Fitting a nanobody to a GNAT acetyltransferase

The surface in question belongs to a GNAT family acetyltransferase from Micromonospora. It is a patch of helices and neighbouring loops, where charged side chains surround leucines and exposed backbone. The binder is a 118-residue nanobody, and each chain is numbered sequentially, without an antibody numbering scheme.

Target: MGVFVVDKPDRPGELAACAVGTIDRRLGGPTNPSGLTGYVYNVVTDPGCRRRGYSRACLEALLEWFAGRGVRKIDLRASADGEPLYRSLGFVAVSGPTMRLNLPPR

Starting nanobody: QVQLVESGGGLVQPGGSLRLSCVASGFTDSSGTTNWFRQAPGKEREFVAGVNLNDGDTYYADSVKGRFTVSRDDAKNTVYLQMNSLKPEDTGVYYCKRFFLSTARFLWGQGTQVTVSS

Modelled complex:
Amino acid sequence: MGVFVVDKPDRPGELAACAVGTIDRRLGGPTNPSGLTGYVYNVVTDPGCRRRGYSRACLEALLEWFAGRGVRKIDLRASADGEPLYRSLGFVAVSGPTMRLNLPPR
Amino acid sequence: QVQLVESGGGLVQPGGSLRLSCVASGFTDSSGTTNWFRQAPGKEREFVAGVNLNDGDTYYADSVKGRFTVSRDDAKNTVYLQMNSLKPEDTGVYYCKRFFLSTARFLWGQGTQVTVSS
């Protein structure tokens, strides 16, 4: 698991932003011979620190971390607010809807 | 050898316009991203605008929306930043930063000075 954070400049120890990624290992195939897939989770920016490039810095570090581990396929689920940032880092939309089954509690 | 060179900076009056160019040389892949950043004296470098070269989508910081436009010319390996309605606050050194998909690496240009005199 890779965790990258930026502290608030005026308040060390308080987080301005973070980004978390994990690596899943699957059987390799023609389009992804290593079988490694990175997933980006928990991209969070403190509301008072938005528009300072902090989430971008976390994500750039995370992308380089993935590349250093041989991960060439990196996925995330974009919120509407986050989508412009992810596009600015080279992410593109993929086809197919995201689907969820909610089983009620027992 | 891969290089990024910015040009088109200069001195301009408030309300004026400039067009910056970011030319990639020694590079054969037109994928990835090109982002523009700026740095005023004594301040941190900040994101301005950019383009996802994979799908052509453009994006802008709030402070420049409606005034700046990013465009591209793939035949010339060039990304442009058209800056209209310039303000003294836009003064700074403008850098392009390219993400290259093949190497998963970021590269900075050397920067070009933009000065908007009040």

At the outset, the nanobody's CDR1 and CDR2 loops cover the target's stretch from R87 to V92, its framework meets target R51 and R56, and its CDR3 reaches target E60 and E64. All structures and binding effects here come from computer models, not measurements. Each trial makes a substitution in the baseline, the best design so far.

Trial 1. N54H changes a CDR2 asparagine that hydrogen bonds to the backbone of target G90. The variant is predicted to engage the target less strongly than the baseline, and is dropped. No reliable pose emerges, but the bulkier histidine ring may be unable to reproduce that bond.

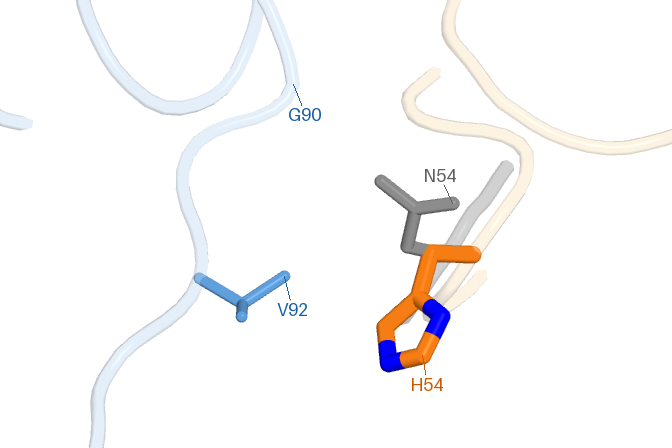
N54H near target G90 and V92, with the old side chain gray, the new one orange and target residues blue. Here and below, any dashes link polar atoms that lie close in one sampled model; some don't hold up in repeat predictions, and the text doesn't count them.

Trial 2. L101F replaces a CDR3 leucine that only grazes target R72. The variant looks like a far better binder in the models and becomes the baseline. F101 lies against target G90 and makes a backbone hydrogen bond to R72. Elsewhere, binder E44 gains a salt bridge to target R52 and binder F99 meets target L63, while binder N52 loses its backbone bonds and T33 its packing against target S88. Glycine leaves the backbone exposed, which probably suits a flat ring.

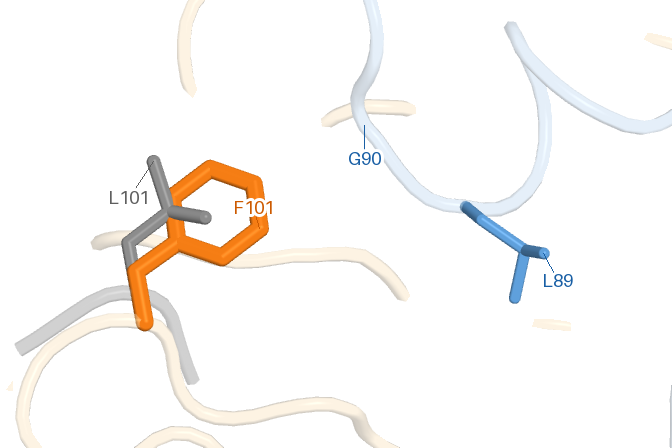
L101F beside target L89 and G90.

Trial 3. Y59D swaps out a CDR2 tyrosine resting against target R87 and S88. It is predicted to be very unfavorable for binding, so Y59 stays. The variant cannot be placed with confidence. A negative charge near arginine sounds attractive, but aspartate probably cannot replace the ring's broad contact.

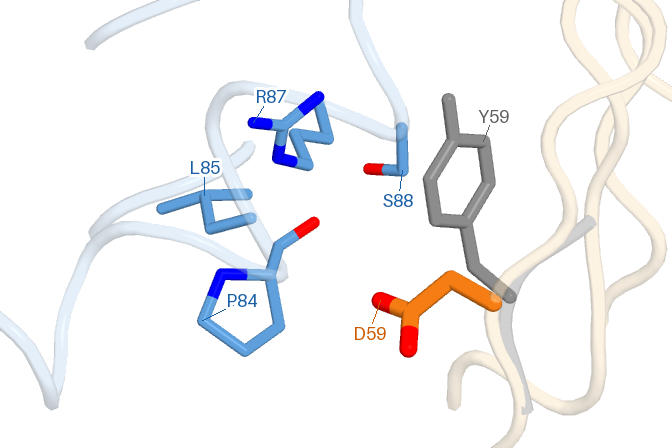
Y59D laid onto the earlier design's pose, with target P84, L85, R87 and S88.

Trial 4. F106Y adds a hydroxyl to a CDR3 ring that contacts target E60, E64 and L89, at a position whose backbone also bonds to E64. Predicted binding worsens sharply, and F106 is kept. With no dependable pose, one possible explanation is that the hydroxyl finds neither room nor a bonding partner.

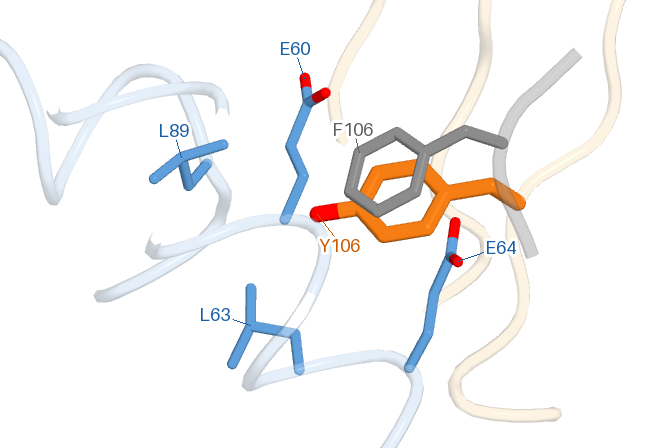
F106Y among target E60, L63, E64 and L89.

Trial 5. N52Y enlarges a CDR2 residue that now only brushes target G90 and V92. Benchmarked against the baseline, the variant ranks far lower for predicted binding and is discarded. Its position on the target is uncertain. Light contact need not mean spare room, and tyrosine may crowd the target's loop.

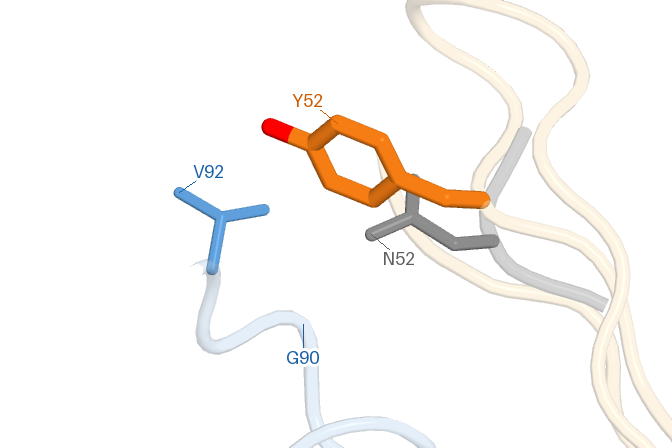
N52Y near target G90 and V92.

Trial 6. S102N alters a CDR3 serine whose backbone hydrogen bonds to target R72. The variant is expected to engage the target more strongly and takes over as the baseline, now L101F+S102N. Asparagine makes the same backbone bond, so the contacts do not explain the gain.

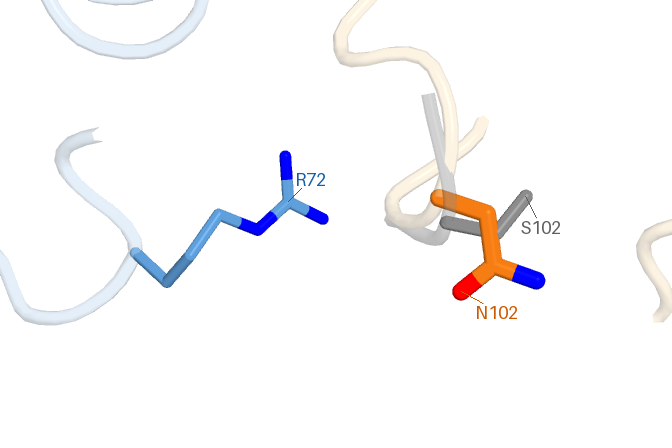
S102N beside target R72.

Trial 7. F101L restores the original leucine, removing the ring that covers target G90. This looks like a far worse binder in the models, so F101 remains. Leucine keeps the backbone bond to R72 but loses G90, and binder F47 leaves target S88. Binder N52 and D55 regain polar contacts with target R87, evidently without compensating. This suggests that the ring's contribution goes beyond the backbone bond.

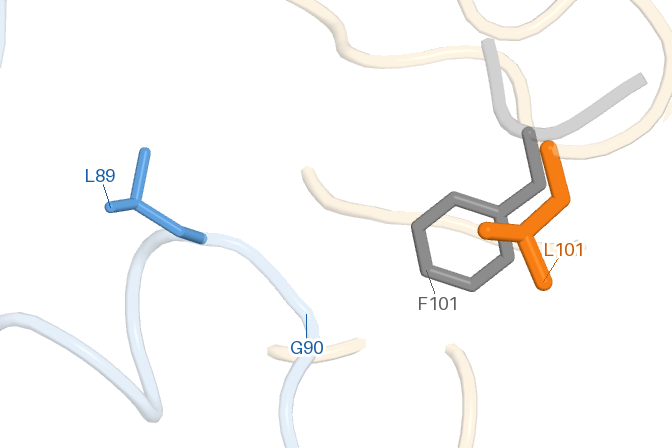
F101L beside target L89 and G90.

Trial 8. F99D puts a charge in place of the CDR3 phenylalanine that leans on target L63. The substitution is computed to be highly unfavorable for binding and is rejected. The model finds no convincing arrangement. Aspartate would probably be costly to bury against leucine, and nearby target E60 may repel it.

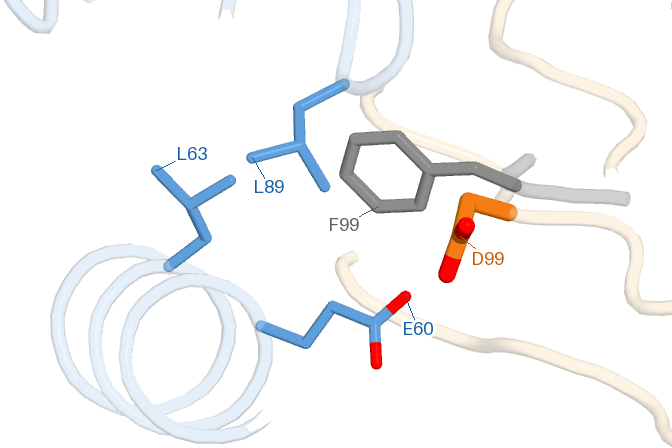
F99D with target E60, L63 and L89.

Trial 9. F99L exchanges the same ring, with its contact to target L63, for a smaller hydrophobic side chain. Predicted binding falls steeply, and F99 stays. Again the pose is unresolved. Taken with the aspartate result, this suggests that the site needs phenylalanine's size or flat shape as well as its greasiness.

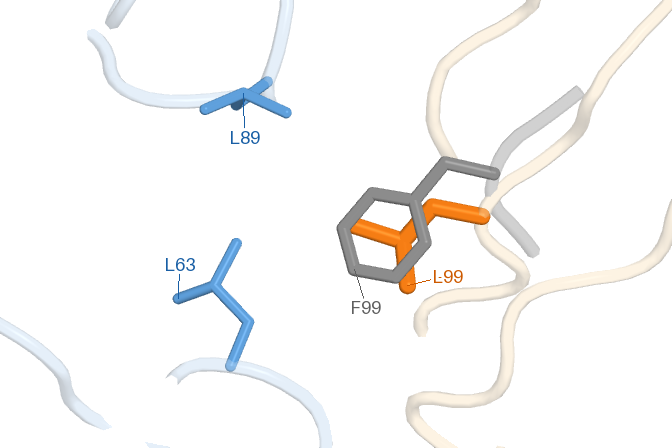
F99L with target L63 and L89.

Trial 10. N102D turns the CDR3 asparagine, bonded through its backbone to target R72, into an acid. The variant ranks about level with the baseline for predicted binding, and N102 is retained. The backbone bond persists and no salt bridge appears. Asparagine and aspartate have similar shapes, which may count for more here than charge.

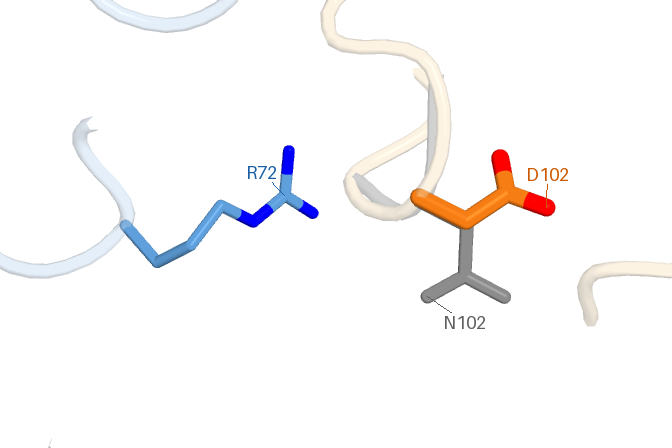
N102D beside target R72.

Trial 11. F101T puts a short, branched, polar residue at the CDR3 position that contacts target G90 and R72. The variant is predicted to engage the target much less strongly and is set aside. It yields no trustworthy pose. Like leucine, threonine lacks the flat face that seems to fit over G90.

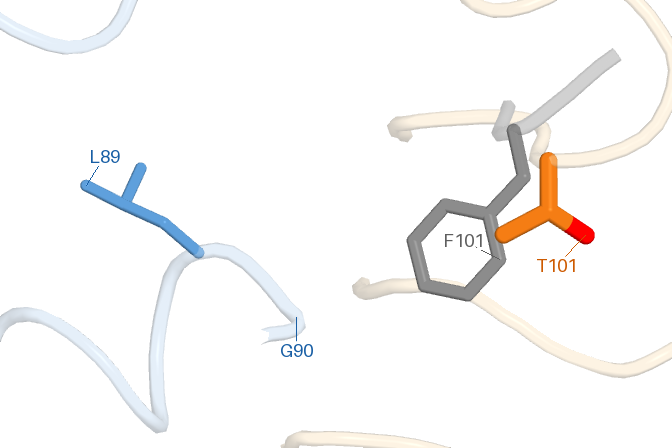
F101T near target L89 and G90.

Trial 12. A104L extends a CDR3 alanine in glancing contact with target E64 and A67. In the models it looks like a worse binder, so alanine stays. Leucine does settle against A67, and binder F99 gains contact with target L89. These additions do not explain the decline, though extra bulk may strain the loop.

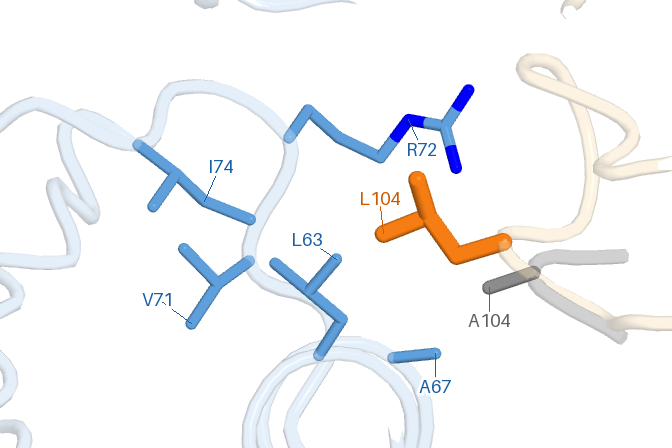
A104L among target L63, A67, V71, R72 and I74.

Trial 13. A104R gives that same alanine, at the edge of target E64 and A67, a long, positive side chain. It is expected to be strongly unfavorable for binding and is not kept. No clear pose results. Both replacements point to limited space, and arginine may also be repelled by target R72.

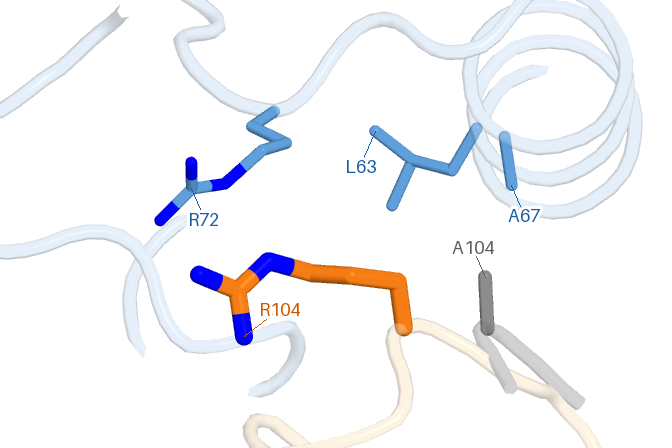
A104R near target L63, A67 and R72.

Trial 14. N35I replaces a CDR1 asparagine that hydrogen bonds to the backbone of target S88. Computed binding worsens greatly, and N35 is preserved. The modelled placement is unreliable, but isoleucine's side chain cannot make that bond and would probably leave a polar backbone group covered without a partner.

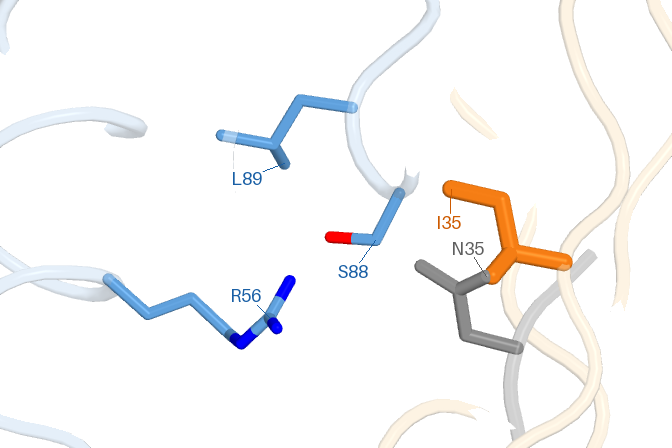
N35I with target R56, S88 and L89.

Trial 15. D55N removes the charge from a CDR2 aspartate that formed a salt bridge with target R87 in the starting design but now just skims V92. The variant ranks higher for predicted binding and becomes the baseline. N55 skims V92 too, and binder F47 loses contact with target R56. The contacts offer no clear explanation, though a neutral amide may be cheaper to hold near valine than an unpaired charge.

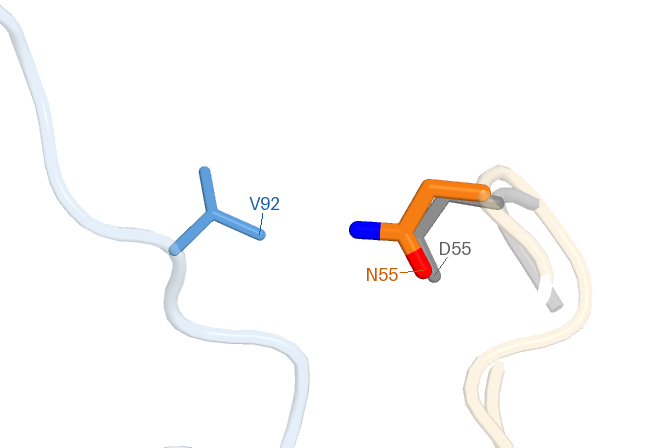
D55N beside target V92.

Trial 16. T33W replaces a CDR1 threonine that bonds to the backbone of target S88 and nestles against L89. The variant is predicted to engage the target far less strongly, so T33 stays. It has no well-defined pose. Tryptophan removes the hydroxyl and is probably too large for this close approach.

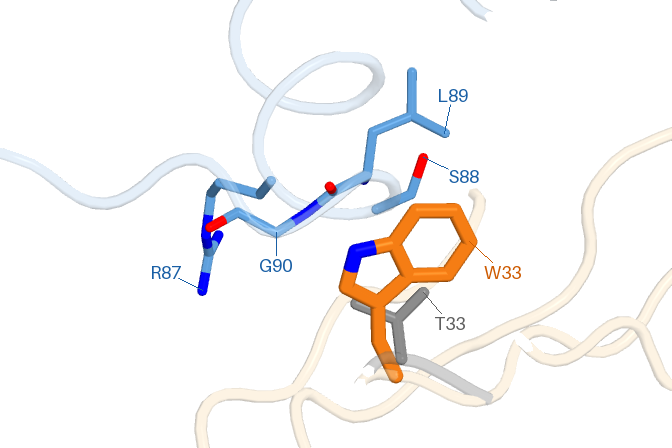
T33W laid onto the earlier design's pose, with target R87, S88, L89 and G90.

The best design overall is D55N+L101F+S102N. It is predicted to bind far better than the starting nanobody, with moderate confidence in the modelled interface.

Final nanobody: QVQLVESGGGLVQPGGSLRLSCVASGFTDSSGTTNWFRQAPGKEREFVAGVNLNNGDTYYADSVKGRFTVSRDDAKNTVYLQMNSLKPEDTGVYYCKRFFFNTARFLWGQGTQVTVSS

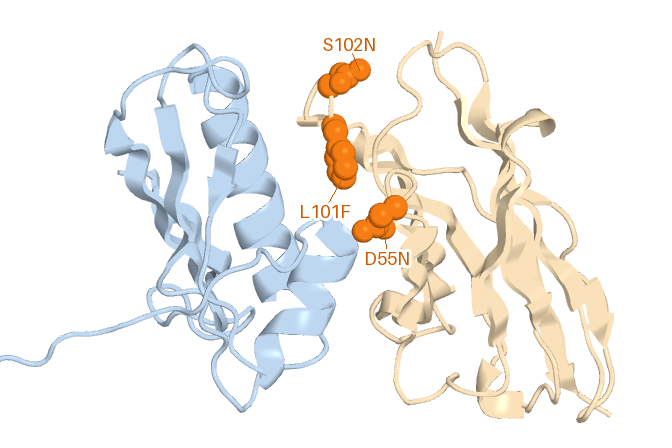
The final complex, with the target pale blue, the binder pale orange and side chains that differ from the start as orange spheres.

So what does this target want? The predictions favor phenylalanines in the binder's CDR3: F99 against target L63 and L89, F101 over G90, and F106 against E60, E64 and L89. They also favor the binder's Y59 against target R87 and S88, with small polar residues at 33 and 35 bonding to the S88 backbone.

Around that core, binder residues 101 and 102 hold target R72 through backbone bonds, and asparagine or aspartate serves about equally at 102. The models prefer asparagine to aspartate at binder position 55, and to the rings tried at 52 and 54. Salt bridges from binder D57 to target R87 and binder K97 to target E60 complete the modelled interface, along with framework contacts, though no trial tests them directly.

The predictions argue against trading the aromatic rings for smaller residues, adding a hydroxyl at binder position 106, removing the polar group at 35, or adding bulk at 33, 52 or 104.